Mutating a minibinder against phosphocarrier protein HPr

The target is phosphocarrier protein HPr from Turicimonas muris.

Target sequence: MKTIKVTVLNKLGLHARPATKLTQKANEFLSSLKITNGRREVNGKSIMGVMLMAASRGTELTLIGDGTDEDEMLSELKQMFEDKFGEAQ

Starting binder sequence: HLTRAERRRILLRRARELRREARRLEREGISRSEIFDSADSVLLVASYLADEPEARVLEELPDEIVRVYRESDDYEEFVEAVENAADVVKRLFQ

Structure prediction before any mutation:
């Protein structure tokens, strides 16, 4: 089990489009993914689960990966947050 | 091993099942969270198969379901949002 911290950098936050991209990427890996803001924990492999956090720009999240490929999964997800899920803003 | 056509056929079957389950689960007192998870699975598969025009329509469906799930305890309103999503998926991929 491994945890990393990420920050939502894109202007619109974790709306349906980035939630879909995040979920699609996470589902390429065998490891489980949970995401928490400290108050709510959601299944990171669920589009609508991720959206339930309503994470806006500037929100710090903890990603919790657990499985044989957890390092690779978390590394790729961290990059997606840093790249703003491909959004210009 | 599954082809795009096989995934599409499975998606359509799952969308039809979701529509029936949402209405039956309401009557049988099964939780909204179980229906929510089933709907999420259908929308995720649809998101892999959609091309651009259909992808825009599909992207709106999670927003609607999440809004109703968060803002309303009205089970009928939630079931209607899920049924609408299932119907849209069926229409787009038939």

All structures and binding outcomes here come from computation, not measurement.

Q: Leu44, on the binder's second helix, rests against the target's Thr23 and Ile47. What does L44A do?

A: It brings a large predicted loss, and the starting design remains the incumbent, meaning the best so far. The variant cannot be placed reliably on the target. Alanine is probably too short to fill the space that leucine occupies.

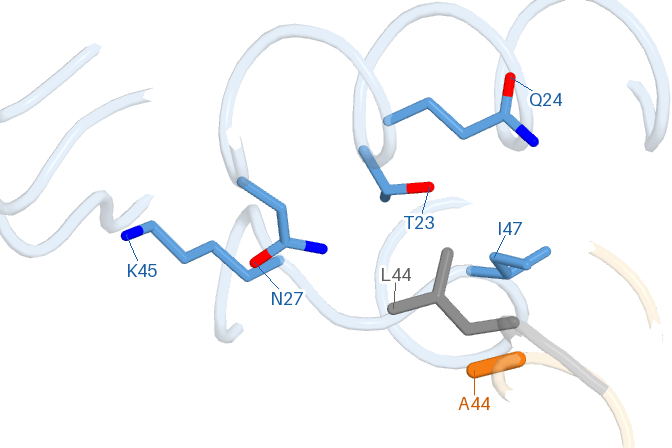
L44A, with the old side chain in gray, the new one in orange and target residues, including Thr23 and Ile47, in blue. Dashes in these pictures mark polar contacts in a single prediction; the description keeps to bonds found in a majority of the models.

Q: The binder's Asp40, also on helix 2, hydrogen bonds to the target's Ser46 and to the backbone of Ile47 and Met48. Arg70, on helix 3, touches target Leu52. How does D40P+R70M fare?

A: Computed binding goes down sharply, and no dependable complex emerges. Proline cannot make aspartate's side-chain hydrogen bonds and tends to distort a helix, though the Arg70 mutation could also be responsible.

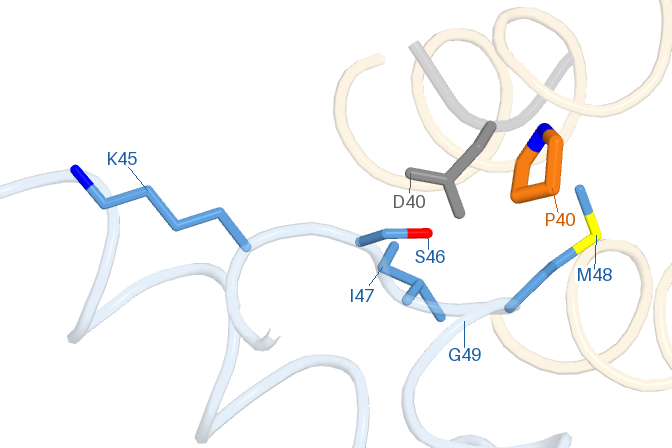
D40P, laid onto the earlier design's pose, beside target Ser46, Ile47 and Met48.

Q: D40N+V66M swaps that hydrogen-bonding aspartate for its amide and lengthens Val66, which meets target Met48 and Met51 from helix 3. What follows?

A: Predicted binding is far weaker, and the binder's position is uncertain. Backbone NH groups at the start of a helix, as at target Ile47 and Met48, generally suit a negative charge, which asparagine lacks. Crowding by the new methionine is another possible cause.

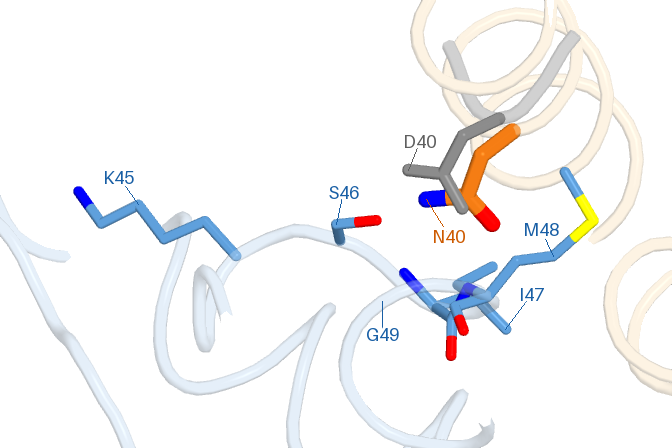
D40N, laid onto the earlier design's pose, with target Ser46, Ile47 and Met48.

Q: Tyr69, on the binder's third helix, lies against target Leu52. What comes of Y69V?

A: The modelled interaction gets much weaker, with no trustworthy placement of the binder. Valine is hydrophobic but has little of the ring's reach, so it may leave the target's leucine uncovered.

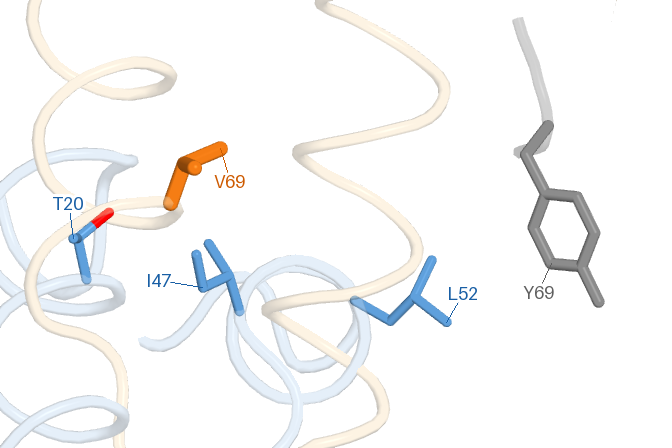
Y69V, laid onto the earlier design's pose, with target Thr20, Ile47 and Leu52.

Q: Next door, the binder's Arg70 touches the same Leu52. What about R70L alone?

A: This is a large predicted loss, again without a reliable binding arrangement. Leucine might seem a natural partner for leucine, and the contacts leave the result unexplained. Perhaps the position needs a flexible side chain with a polar tip.

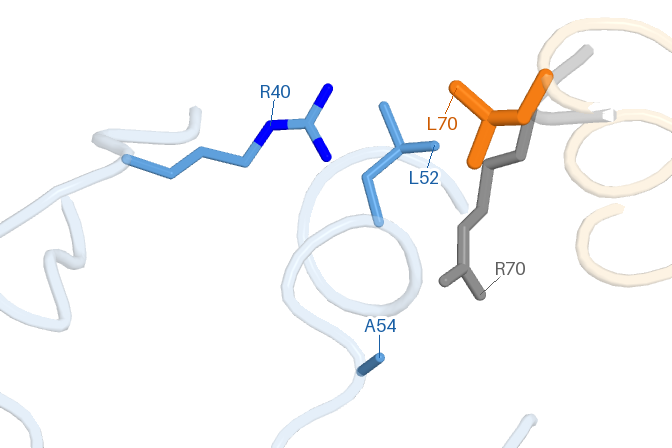
R70L, laid onto the earlier design's pose, near target Arg40, Leu52 and Ala54.

Q: Tyr48, on the binder's second helix, leans on target Gln24 and hydrogen bonds to its backbone, while Val66 meets target Met48 and Met51. How does Y48S+V66I compare with the incumbent?

A: Computed binding goes down a long way. The new isoleucine still contacts both methionines, but the serine only grazes Gln24. That makes the missing tyrosine the likelier cause, although neither mutation is tested alone.

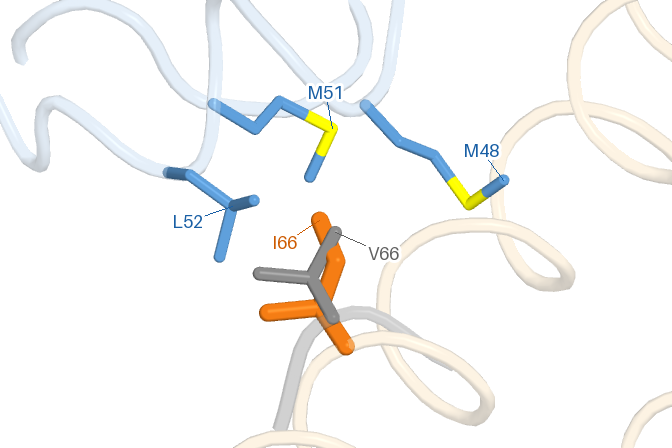
V66I with target Met48, Met51 and Leu52.

Q: D40N+P62Y changes the aspartate bonded to target Ser46 along with Pro62, which sits on helix 3 against target Ile47, Met48 and Met51. What is the result?

A: Predicted binding is much weaker, and the complex is poorly defined. Both variants containing D40N lose heavily, which casts suspicion on it, but a bulky tyrosine at position 62 could be disruptive too.

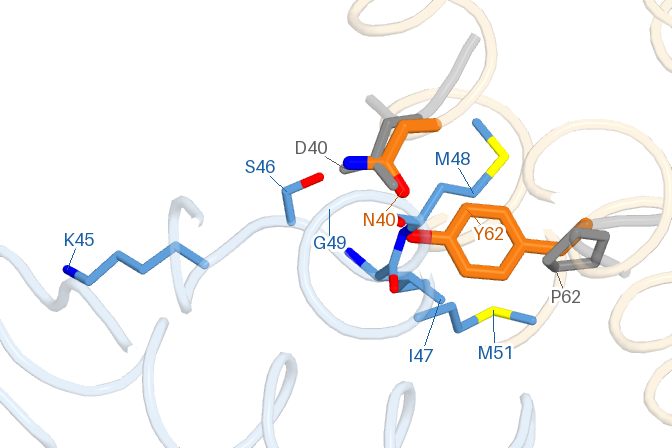
D40N+P62Y, laid onto the earlier design's pose, with target Ser46, Ile47, Met48 and Met51.

Q: The binder's Leu44 contacts target Thr23 and Ile47, and its Glu59, on helix 3, forms a salt bridge with target Arg17. What happens with L44W+E59D?

A: The modelled interaction gets far weaker, leaving the binder without a settled position. Tryptophan may be too big for the leucine's space, and the shorter aspartate may struggle to reach Arg17. This round cannot separate the two.

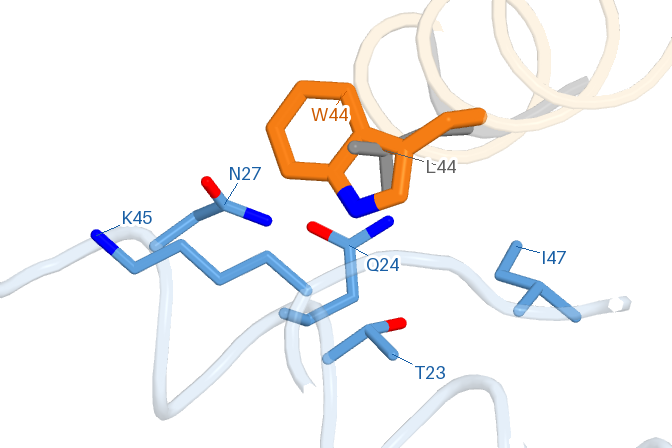
L44W with target Thr23, Gln24, Asn27 and Ile47.

Q: Phe36, on the binder's second helix, covers target Met48 and Leu52. Where does F36V lead?

A: It leads to a predicted loss, milder than the earlier ones. Valine keeps Met48 but no longer reaches Leu52, and the binder's Leu43 also loses touch with Met48. The broad ring appears to help seal this hydrophobic patch.

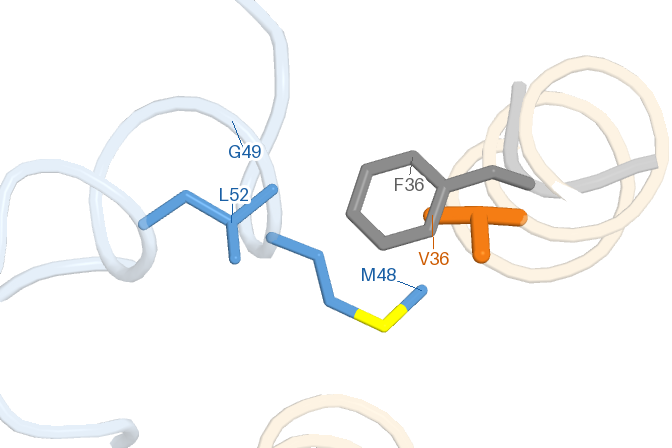
F36V with target Met48, Gly49 and Leu52.

Q: Ala55, on the binder's third helix, has no consistent contact with the target. What does A55M do?

A: Computed binding goes up, and this variant becomes the incumbent. The methionine brushes target Arg17 and Thr20, while the binder's Pro62 loses its contact with target Ile47. The longer side chain may extend the edge of the interface, though such light contact is only a partial explanation.

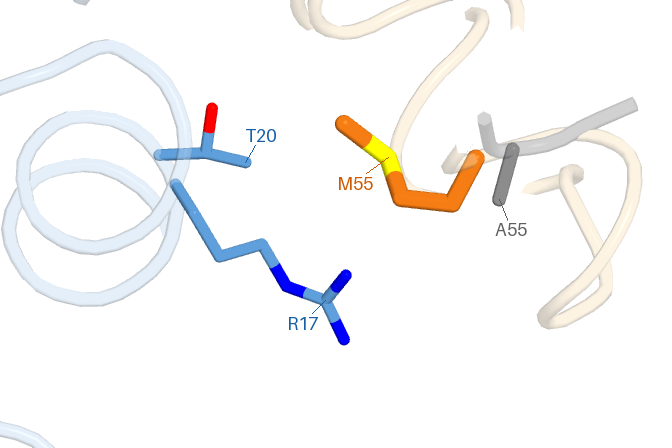
A55M with target Arg17 and Thr20.

Q: The binder's Val45, on helix 2, also makes no lasting contact with the target. How does V45R fare?

A: It gives a predicted gain and joins A55M in the incumbent. The arginine makes no lasting contact either, so the interface does not explain the gain. Arginine favors helices more than valine does, which might help the binder hold its shape.

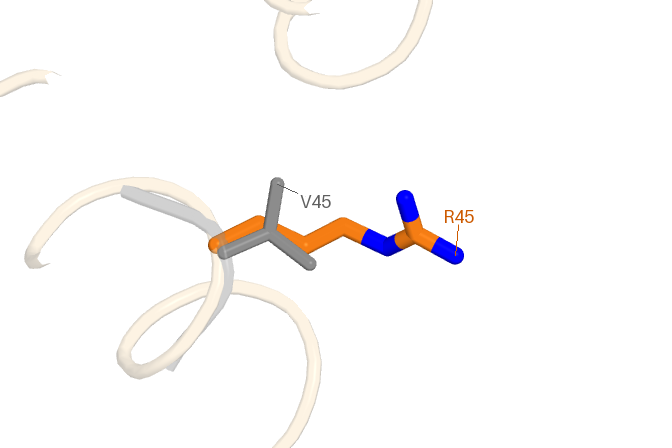
V45R, with no target residue close enough to be drawn.

Q: Glu28 lies in a binder loop, clear of the target. What is the effect of reversing its charge with E28K?

A: Predicted binding is about the same, and the incumbent stays. The lysine is also clear of the target, so the charge here seems to matter little.

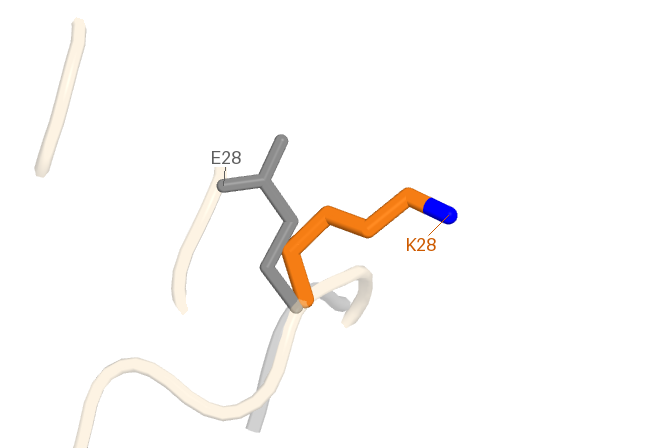
E28K, with no target residue near enough to show.

Q: Val79, on the binder's fourth helix, is away from the interface. What comes of V79A?

A: The modelled interaction hardly changes, and the mutation is not kept. Alanine does not engage the target either, and the binder apparently tolerates the smaller side chain.

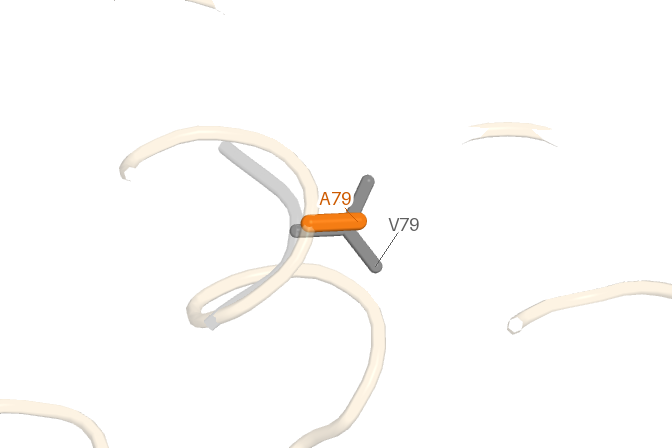
V79A, with no target residue within drawing range.

Q: The binder's Asp40 nestles against target Ser46, Ile47 and Met48 and hydrogen bonds to each. What if D40E keeps the charge but adds a carbon?

A: Computed binding goes down. Glutamate retains the hydrogen bonds but loses the side-on contact with Met48. Alongside the variants with asparagine or proline here, this suggests that the site prefers a carboxylate at aspartate's exact length.

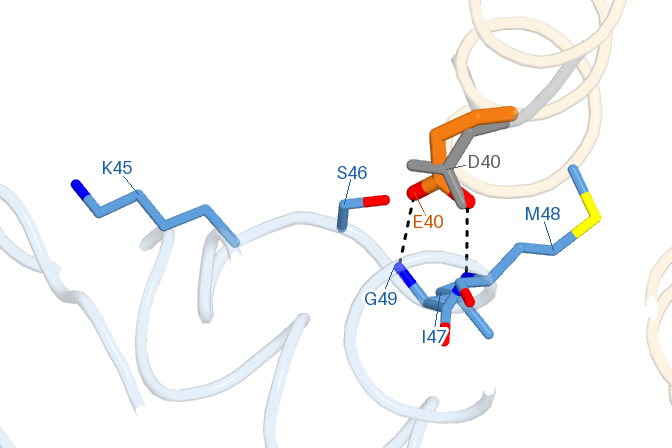
D40E with target Ser46, Ile47 and Met48.

Q: On the binder's third helix, Asp63 just skims target Met51, and Arg70 rests on target Leu52. How does D63V+R70K compare?

A: There is no real predicted gain or loss, so the incumbent stands. Lysine keeps the Leu52 contact, valine lightly touches target Ala16 and Met51, and the binder's Val66 slips off Met51. Lysine plausibly stands in for arginine because both are long and end in a charge.

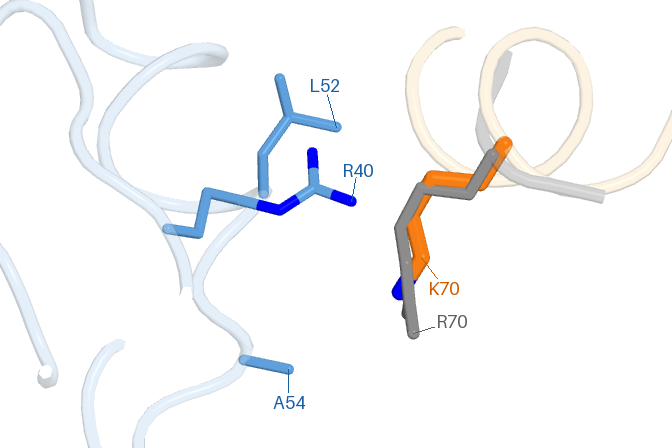
R70K with target Arg40, Leu52 and Ala54.

Q: L44M+E52W replaces the leucine against target Thr23 and Ile47, along with Glu52, a helix 3 residue that forms a salt bridge with target Arg17. What follows?

A: The predicted loss is large. Methionine keeps the leucine's contacts, but tryptophan gives up the salt bridge and only grazes Arg17. The binder's Asp63 settles against target Met51, yet Asp40 loses its close fit against target Ile47, and Tyr48 its hydrogen bond to target Gln24. The lost charge pair, a shifted helix 2, or both could be responsible.

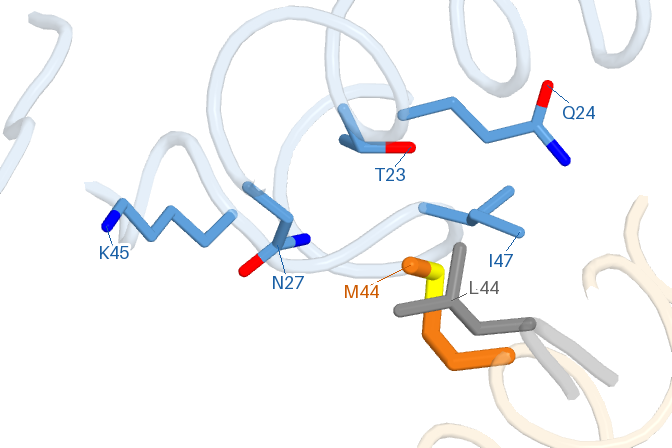
L44M with target Thr23, Gln24, Asn27 and Ile47.

Q: In the incumbent, Pro62 contacts target Ala16, Met48 and Met51, and Asp63 skims Met51. What does P62M+D63V do?

A: The modelled interaction gets stronger, and both mutations enter the incumbent. The binder's Met62 lies against target Ile47, Met48 and Met51, while Val63 brushes Ala16 and Met51. Its Glu59 gains contact with target Ala16, though Asp40 no longer presses on target Ile47. A flexible hydrophobic chain plausibly suits this greasy patch, and removing proline may help the helix. D63V made little difference when paired with R70K, which hints at P62M without isolating it.

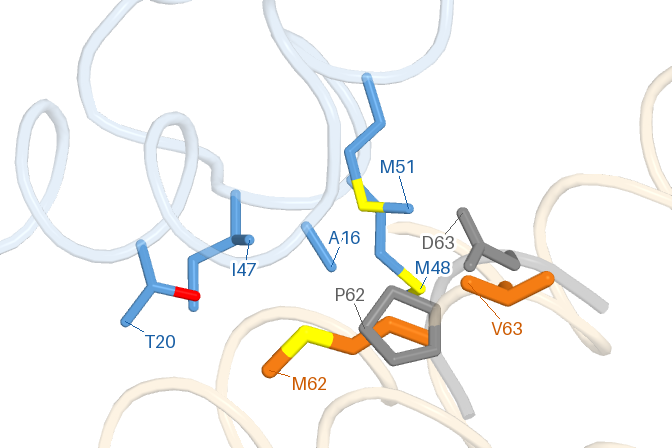
P62M+D63V with target Ala16, Thr20, Ile47, Met48 and Met51.

Q: The binder's Glu59 now touches target Ala16 and Arg17 and forms a salt bridge with the arginine. What about E59H?

A: Computed binding holds about level, and glutamate stays. Histidine keeps both neighbors and trades the salt bridge for a hydrogen bond to target Thr20. The new bond may make up for the old one.

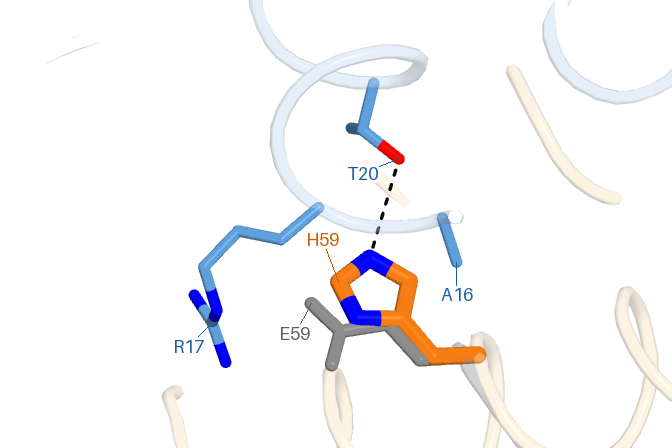
E59H with target Ala16, Arg17 and Thr20.

Q: While resting on target Leu52, the binder's Arg70 sits near the like charge of target Arg40. What is the effect of R70E?

A: Predicted binding is essentially unchanged, so the incumbent remains. Glutamate forms a salt bridge with Arg40 and still touches Leu52. The bridge may add little because water competes for exposed charges. Arginine, lysine and glutamate all serve here, whereas leucine lost heavily in the starting design, so a flexible, polar-tipped chain seems to matter more than the sign of its charge.

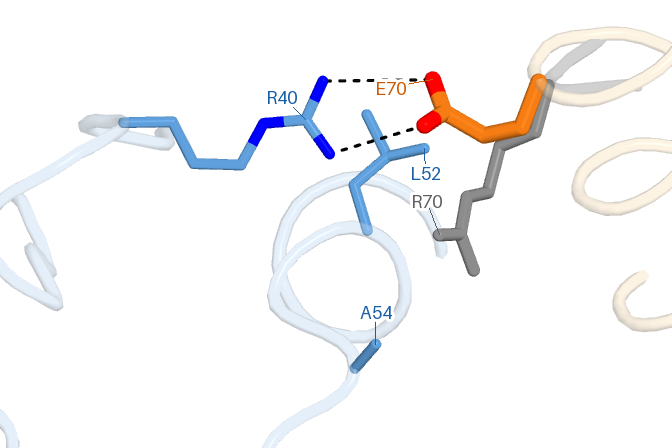
R70E with target Arg40, Leu52 and Ala54.

The best design overall carries V45R+A55M+P62M+D63V. Its predicted binding is far stronger than that of the starting design, and its interface is modelled with confidence.

Final binder sequence: HLTRAERRRILLRRARELRREARRLEREGISRSEIFDSADSVLLRASYLADEPEMRVLEELMVEIVRVYRESDDYEEFVEAVENAADVVKRLFQ

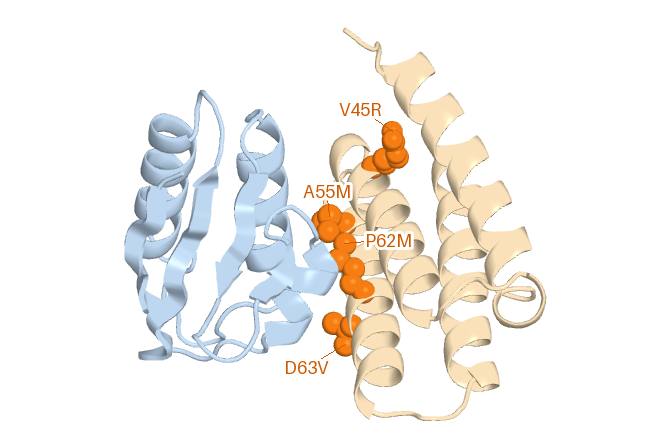
The whole final complex, with the target in pale blue, the binder in pale orange and the side chains that differ from the start as orange spheres.

What does this target want from a binder? The predictions favor hydrophobic cover over the target's Ile47, Met48, Met51 and Leu52. The binder supplies it with aromatic rings at Phe36 and Tyr69 and aliphatic chains at Leu43, Leu44, Met62, Ile65 and Val66. Beside that patch they favor a short carboxylate, Asp40, bonded to target Ser46 and the backbone just after it.

Around the edges, the favored design sets Ser47 and Tyr48 against target Gln24, Met55 against target Thr20, and Glu52 and Glu59 against target Arg17, although histidine does about as well at 59. Binder position 70 accepts a flexible charged residue of either sign. Arg45 is favored despite making no steady contact, and Val63 comes along with Met62.

The predictions argue against shrinking the binder's Phe36, Leu44 or Tyr69, lengthening Asp40, or putting leucine at 70. On the weaker evidence of paired mutations, they also discourage removing the charge of Asp40, shrinking Tyr48, or placing bulky aromatics at binder positions 44, 52 and 62.